# Designing a minibinder against a Micromonospora anti-anti-sigma factor

This site on the anti-anti-sigma regulatory factor from Micromonospora poses a problem of mixed chemistry. Its largely helical surface sets leucine, methionine and tryptophan among several arginines and an aspartate, so a binder has to cover greasy side chains while accommodating charges that are costly to take out of water.

Target sequence: MSRMTCEVREGSPVTVVRLHGGLDLSSMRSVHRALDRCLVAQPDALVVDLGDVTVRDRLALSVFAAAARRAAGWPAVPFVLCAPPPEAASWLAESTAGRAVPVRRDVAEAARTAGAPPRPAYGPGWSP

Starting minibinder, 74 residues: GIRGITVEEARRTLEKVRGSAFLLNKLIDWLFDHGVITRRDKREGKRILARSRSAEALRRVARILARAIRRAAQ

A model of the two together, with the target as the first chain:
């Protein structure tokens, strides 16, 4: 049984979802549902903090690419991941869908930039 | 081309998820993103799952993915 927990902090300028624990096949559905609920609420931006996540199955990372795709639909919600563990960062960089997901160093950076207007200035991968 | 996963990882993952429509849906996207299946395979798998979640539907989808994984191994 996965020990994944999803802590949601609604607020301004961003809503933050902090994930703690193992990301695997058994936790995918709960993460998927938590992200969908946040997106339906149409926050000014959604930040997902992966700093305390252990990746147990790489397939489970697909929930973030799916959420980003949904967030980009109209009306769009700026969607950002932050603090991914090395395994997640590598997978996001290697997949076509994952390369489209904005990634930031930490929640503070993500929150500071999350309200920026949509534009093609952000590329895939890490920013120092 | 196939990037960022191995055929063995794809095969093992399929065996883990073949009993769940939700997970099979995610596996279809994952295999497509990594170049293991074609767009046609993705569309067909998604169409089957949209119409039914029966054990038979899940087996049909699993067969499509297994066949594609075998082709990728060659």
């Amino acid at each position: 049984m996965s020990r994944m927990t999803c802590e949601v902090r609604e607020g301004s300028p961003v809503t933050v979802v902090r994930l703690h624990g193992g990301l695997d096949l058994s936790s995918m559905r709960s993460v998927h549902r938590a992200l969908d609920r946040c997106l339906v609420a149409q926050p000014d931006a959604l930040v997902v903090d992966l700093g305390d996540v252990t990746v147990r199955d790489r397939l489970a990372l697909s929930v973030f690419a799916a959420a980003a795709r949904r967030a980009a639909g109209w009306p769009a919600v700026p969607f950002v991941l932050c603090a991914p563990p090395p395994e997640a960062a590598s997978w996001l960089a290697e997949s076509t869908a994952g390369r489209a997901v904005p990634v930031r160093r930490d929640v503070a950076e993500a929150a500071r930039t999350a309200g920026a207007p949509p534009r093609p200035a952000y590329g895939p991968g890490w920013s120092p | 081309g196939i990037r960022g996963i191995t055929v063995e990882e794809a095969r093992r993952t399929l065996e883990k998820v073949r009993g769940s429509a939700f997970l099979l849906n995610k596996l279809i996207d994952w295999l497509f993103d990594h170049g293991v299946i074609t767009r046609r395979d993705k569309r067909e798998g998604k169409r089957i799952l949209a119409r039914s979640r029966s054990a038979e539907a899940l087996r049909r989808v699993a067969r499509i993915l297994a066949r594609a994984i075998r082709r990728a191994a060659q």

All structures and binding outcomes here are computer predictions, not measurements. Each round mutates the parent, meaning the best design so far. Target residues are always identified as such, and all others belong to the binder.

## 1. I5D and D33A

The binder is altered by I5D and D33A, and its predicted grip loosens. In the parent, loop residue I5 grazes target R58, while D33 in helix 2 rests against target A97. The variant has no reliable pose, so the loss of a carboxylate at 33 cannot be separated from the arrival of one at 5. Neither mutation is kept.

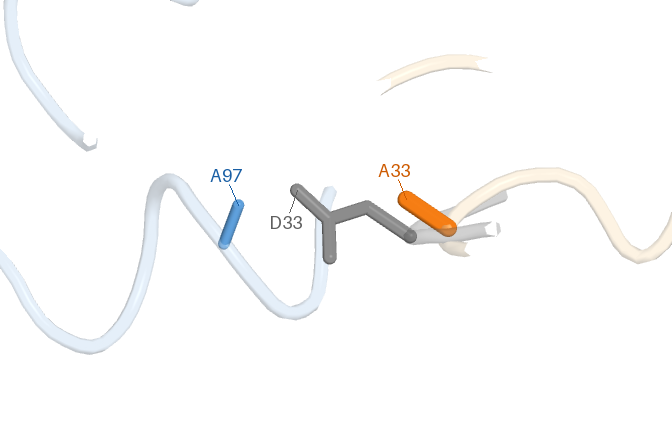
D33A beside target A97, with the old side chain in gray, the new one in orange and the target in blue. The close-ups each come from a single predicted structure, whose polar contacts are dashed; the description keeps to bonds found in a majority of the models.

## 2. G4Y and F22L

G4Y and F22L make the binder bind worse in the prediction. The G4 backbone hydrogen-bonds to target R58, and F22 in helix 2 lies against target M28, R29 and H32. Tyrosine may restrict the loop, or leucine may cover less surface than the flat ring. The parent stays.

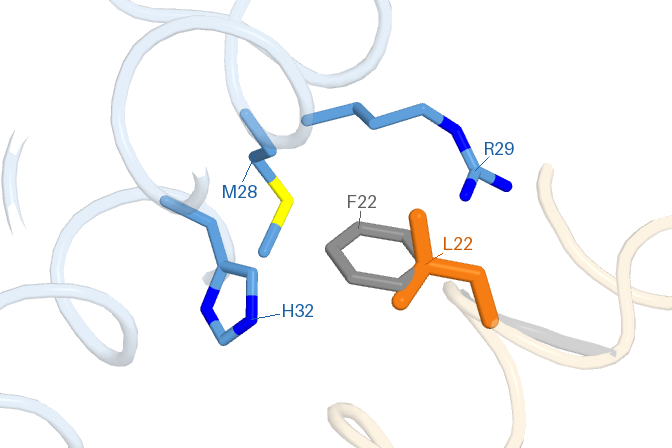
F22L laid onto the parent's pose, with target M28, R29 and H32.

## 3. I5H and D33Y

With I5H and D33Y, the binder is predicted to hold the target less firmly. Histidine changes the light contact with target R58, and tyrosine puts a large neutral ring where aspartate meets target A97. Both small and large replacements for D33 now accompany losses, hinting that its charge matters, though I5 changes each time too. Both mutations are dropped.

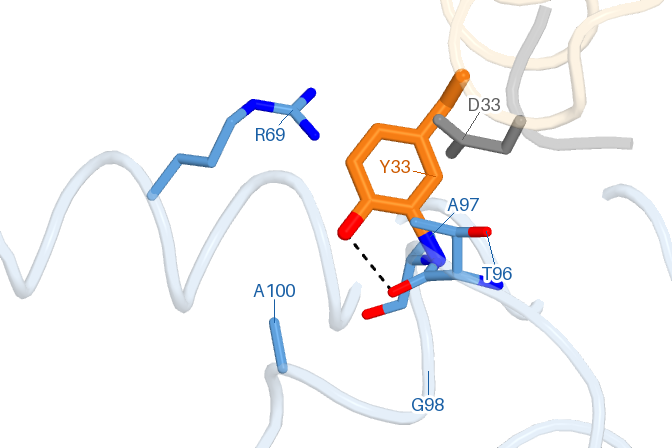
D33Y with target R69, T96, A97, G98 and A100.

## 4. S20D and F22L

S20D with F22L yields a binder expected to grip less firmly than the parent, which is retained. Loop residue S20 only brushes target R29, a reasonable partner for an aspartate. Any benefit may be outweighed by removing the F22 ring from target M28, R29 and H32, but no dependable pose confirms this.

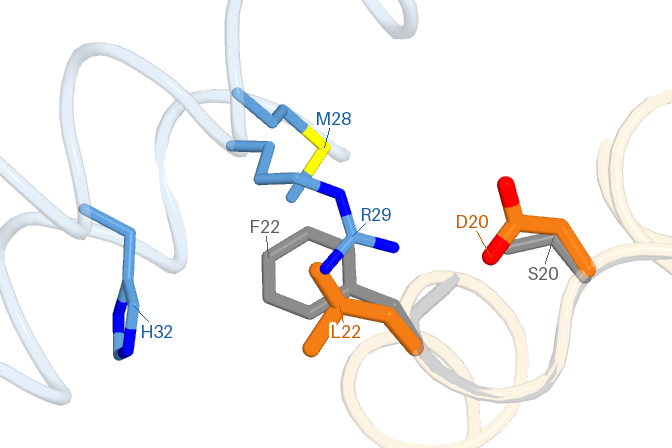
S20D and F22L overlaid on the parent's pose, near target M28, R29 and H32.

## 5. E9K and F22M

E9K and F22M alter the binder, loosening its modelled grip. E9 in helix 1 forms a salt bridge with target R58, which lysine would tend to repel. Methionine keeps position 22 hydrophobic but trades a rigid ring for a flexible chain. Either could explain the loss, and neither is kept.

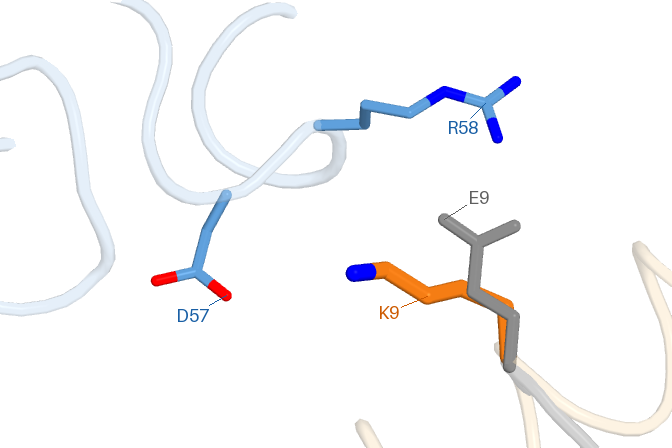
E9K laid onto the parent's pose, with target D57 and R58.

## 6. K16R and F22M

K16R and F22M make predicted binding worse. K16 in helix 1 both leans on target L25 and pairs with target D57. Arginine preserves the charge, so suspicion falls on its broader tip or, again, on the missing ring at 22. The parent stands.

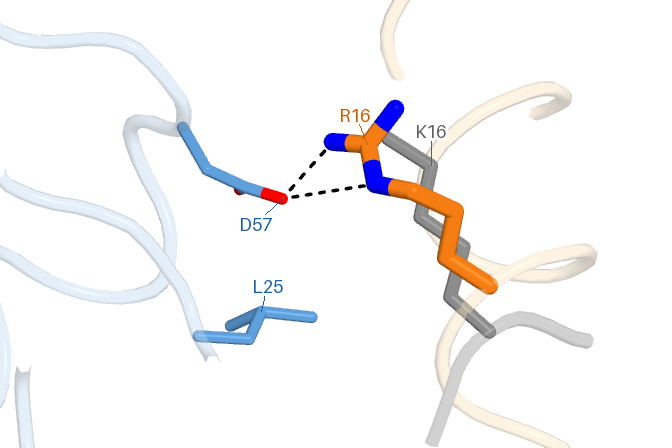
K16R beside target L25 and D57.

## 7. E9H and F22V

With E9H and F22V, the computed hold is less firm, and the pair is discarded. A mostly neutral histidine is probably a poor substitute for glutamate opposite target R58. Short, branched valine is also unlikely to span target M28, R29 and H32 as phenylalanine does.

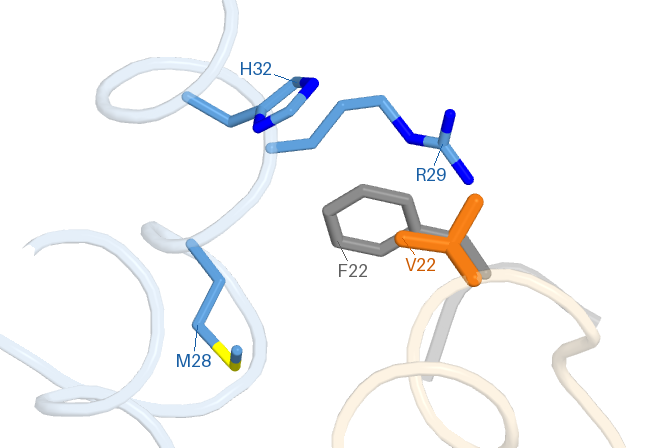
F22V overlaid on the parent's pose, with target M28, R29 and H32.

## 8. F22Y and D33H

F22Y with D33H yields a weaker predicted grip than the parent's. Tyrosine retains the ring against target M28, R29 and H32, but adds a hydroxyl that needs water or a partner. Histidine removes the acid next to target A97. The cost could lie at either position, and both revert.

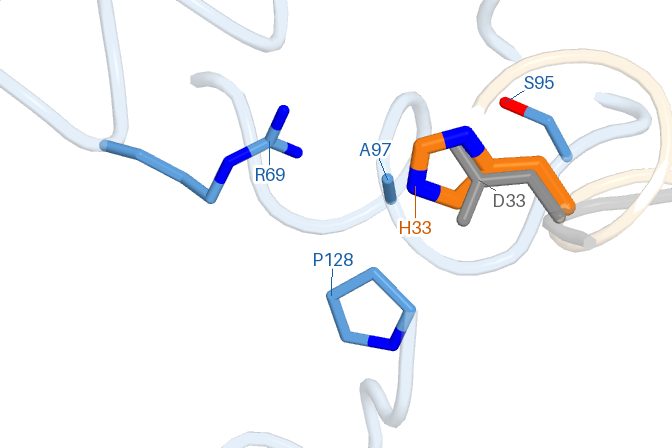
D33H with target R69, S95, A97 and P128.

## 9. I5V and F22A

The binder takes I5V and F22A, and its predicted grip slackens. Valine only trims a side chain that scarcely reaches target R58, whereas alanine removes the whole ring from target M28, R29 and H32. F22A is therefore the likelier cause. The parent is unchanged.

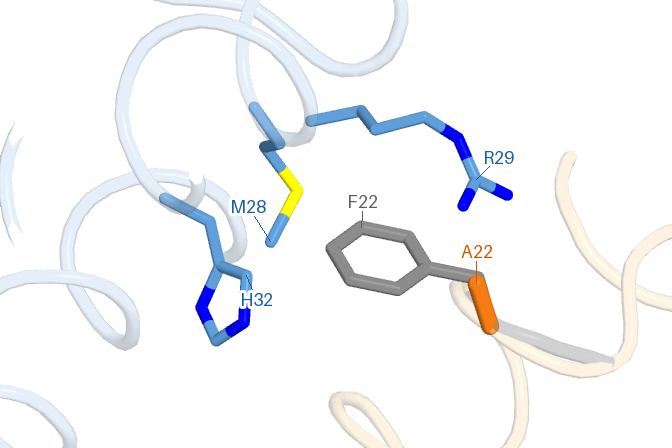
F22A laid onto the parent's pose, facing target M28, R29 and H32.

## 10. F22I and L23Q

F22I and L23Q make the design a poorer binder in the model, and neither is retained. These neighbours in helix 2 both press on target M28. Reshaping one and making the other polar plausibly disrupts the hydrophobic cover over that methionine.

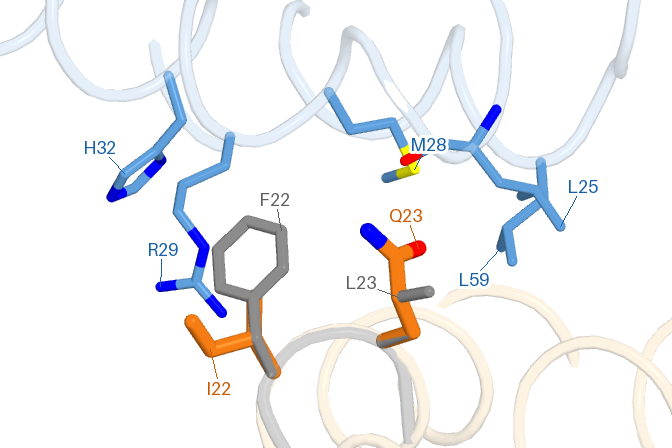
F22I and L23Q overlaid on the parent's pose, with target L25, M28, R29, H32 and L59.

## 11. G4A and V17L

With G4A and V17L, the binder is expected to hold less firmly. V17 in helix 1 sits against target L25, where a longer leucine may not fit. Alanine could also disfavour the loop shape that lets the G4 backbone bond to target R58. The parent carries on.

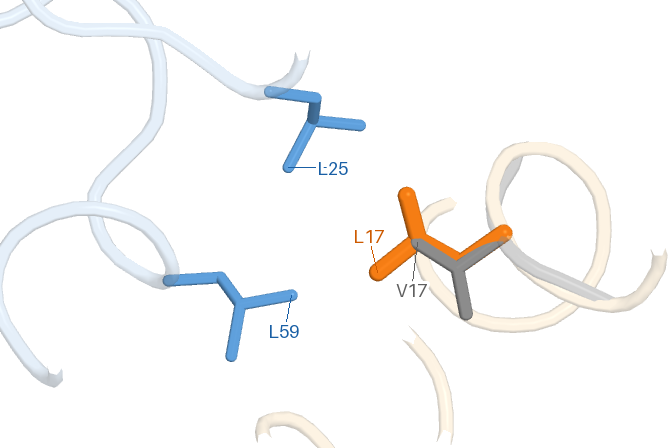
V17L laid onto the parent's pose, beside target L25 and L59.

## 12. G4Y and F22Y

G4Y with F22Y yields a looser modelled grip than the parent's, so both are set aside. Each has already appeared in a losing pair. Disturbing the backbone bond to target R58 and adding a hydroxyl near target M28 both remain possible causes, since the variant's placement is uncertain.

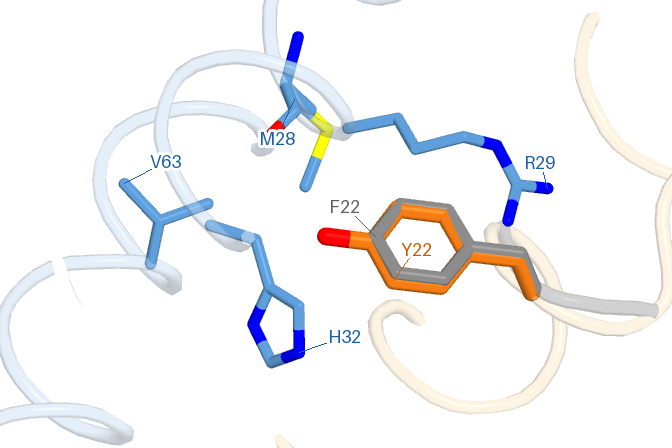
F22Y overlaid on the parent's pose, with target M28, R29, H32 and V63.

## 13. K16R and W30F

The binder is changed by K16R and W30F, and its computed grip weakens. K16 contacts target L25 and D57, while W30 in helix 2 lies against target R58, L59 and W91. Both mutations conserve the side chain's character, and without a trustworthy pose the contacts do not explain the loss. The parent stays.

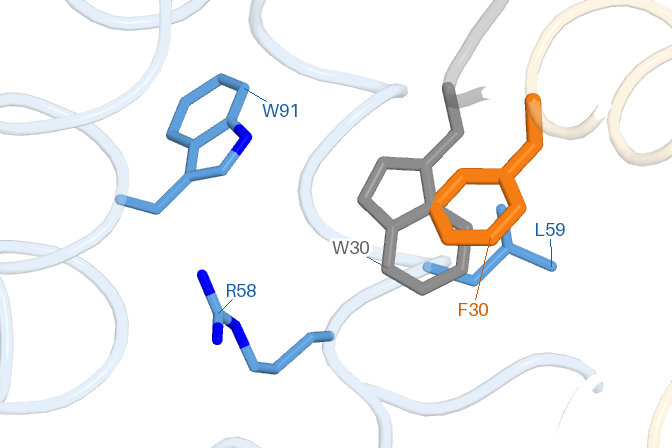
W30F with target R58, L59 and W91.

## 14. S20D and D33E

S20D and D33E make the binder bind better in the prediction. Where serine only brushes target R29, D20 forms a salt bridge with it. E33 keeps its negative charge but exchanges packing on target A97 for a glancing contact with target T96.

The new salt bridge is the most obvious explanation, although neither mutation is tested alone. It also suggests that F22L is the liability in round 4. Both S20D and D33E pass into the new parent.

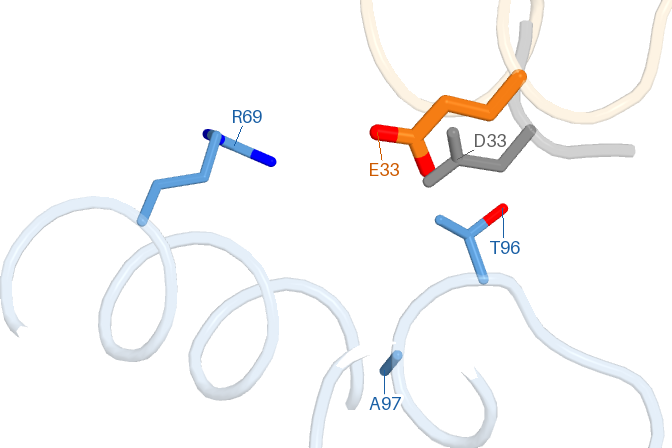
D33E with target R69, T96 and A97.

## 15. G19R and W30F

With G19R and W30F, the predicted hold is less firm than the new parent's, and the pair is dropped. G19 has no lasting target contact, and W30 now rests on target R58 and L59. Arginine might distort the loop carrying D20 or compete for its charge, but the smaller ring at 30 may also contribute in this setting.

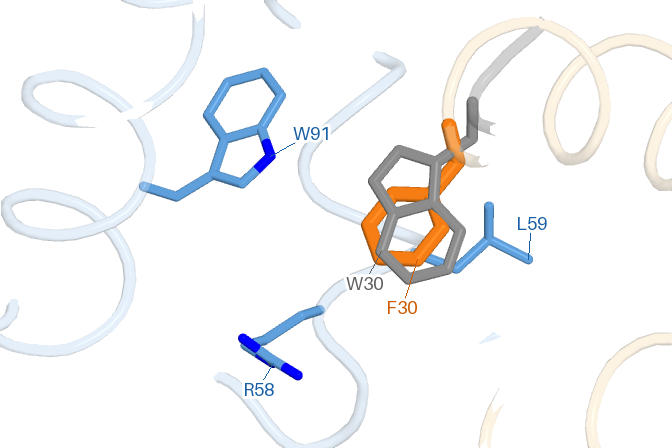
W30F beside target R58, L59 and W91.

## 16. I5G and E33R

I5G with E33R yields a binder predicted to grip far less firmly than the parent. I5 and E33 only graze target R58 and T96 respectively, so lost contacts hardly explain so large a drop. Reversing the charge near target R69 could cause repulsion, and glycine may make the loop too mobile. Neither is kept.

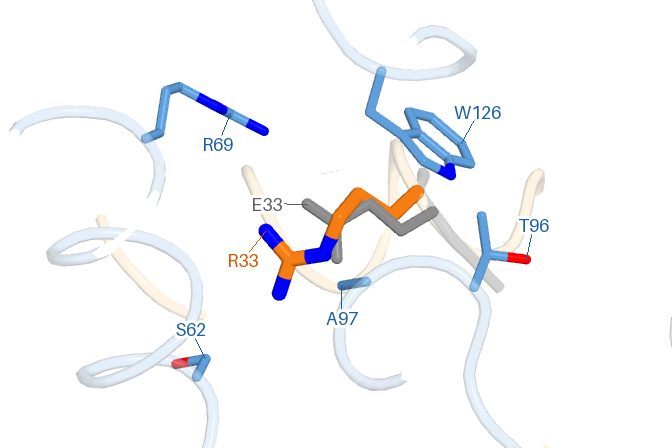
E33R with target S62, R69, T96, A97 and W126.

## 17. T13A and L23M

T13A and L23M alter the binder, and its expected grip loosens. T13 in helix 1 meets target L59, and L23 meets target M28. Alanine may leave a gap at the first contact, while methionine may fit the second less snugly. The parent remains.

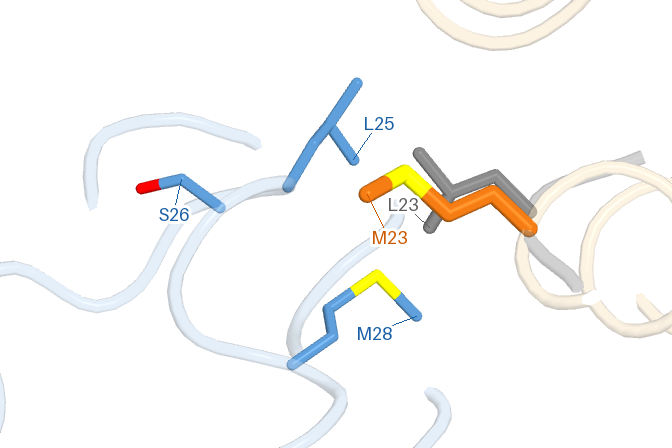
L23M with target L25, S26 and M28.

## 18. D20G and L27A

D20G and L27A make predicted binding far worse, and both are discarded. Glycine removes the carboxylate that pairs with target R29, and alanine cuts back the helix 2 leucine that lies on target L59. Losing a charge pair and a hydrophobic contact together could account for the size of the fall.

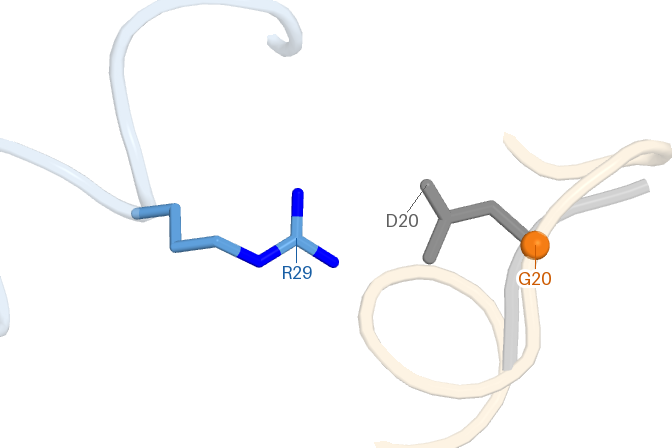
D20G laid onto the parent's pose, opposite target R29.

## 19. K26F and W30F

With K26F and W30F, the binder is predicted to hold the target far more firmly. In helix 2, K26 contacts only target M28, whereas F26 reaches target M28, H32, S62, V63 and A66. F30 keeps the packing on target R58 and L59 and also meets target W91, to which the unchanged H34 gains a hydrogen bond.

An aromatic ring probably suits the largely nonpolar patch around position 26 better than a charged lysine does. Because W30F accompanies losses in rounds 13 and 15, K26F is the likelier driver, but it is never isolated and the two rings may work together. Both are kept.

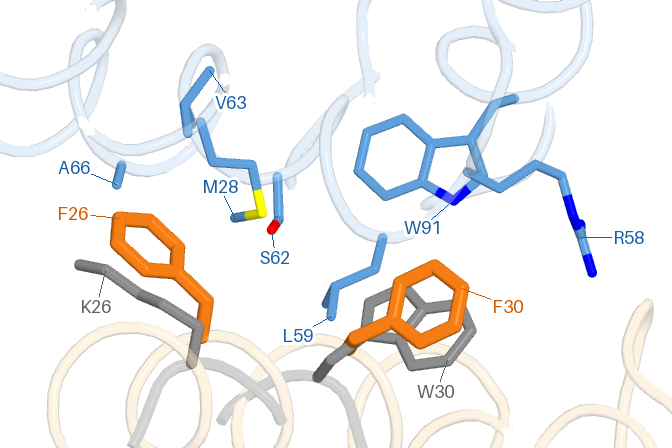
K26F and W30F with target M28, R58, L59, S62, V63, A66 and W91.

## The resulting design

The best design comes from round 19 and carries S20D, K26F, W30F and D33E. Its predicted binding is far better than the starting design's, and its interface is modelled with confidence.

Final sequence: GIRGITVEEARRTLEKVRGDAFLLNFLIDFLFEHGVITRRDKREGKRILARSRSAEALRRVARILARAIRRAAQ

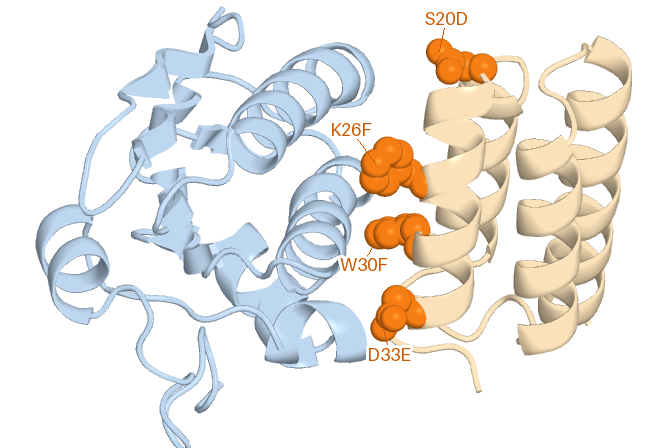
The whole final complex, with the target in pale blue, the binder in pale orange and the mutated side chains as orange spheres.

## What this target wants from a binder

The predictions favor a hydrophobic, aromatic face on helix 2. F22 and F26 share target M28 and H32, with F26 extending to target S62, V63 and A66, while F30 covers target R58, L59 and W91. L23 adds cover on target M28, T13 and L27 on target L59, and V17 on target L25.

Around this core they favor complementary charges. The acids E9, D20 and D29 pair with target R58, R29 and R69 respectively, and K16 pairs with target D57. In the final model, hydrogen bonds join E33 to the backbone of target T96 and A97, H34 to target W91, and the G4 backbone to target R58.

Since mutations always come in pairs, advice on any single position is an inference. With that limit, the predictions argue against replacing F22 or G4, shrinking T13 or L27, making position 23 polar, and removing or reversing the negative charge at 9, 20 or 33.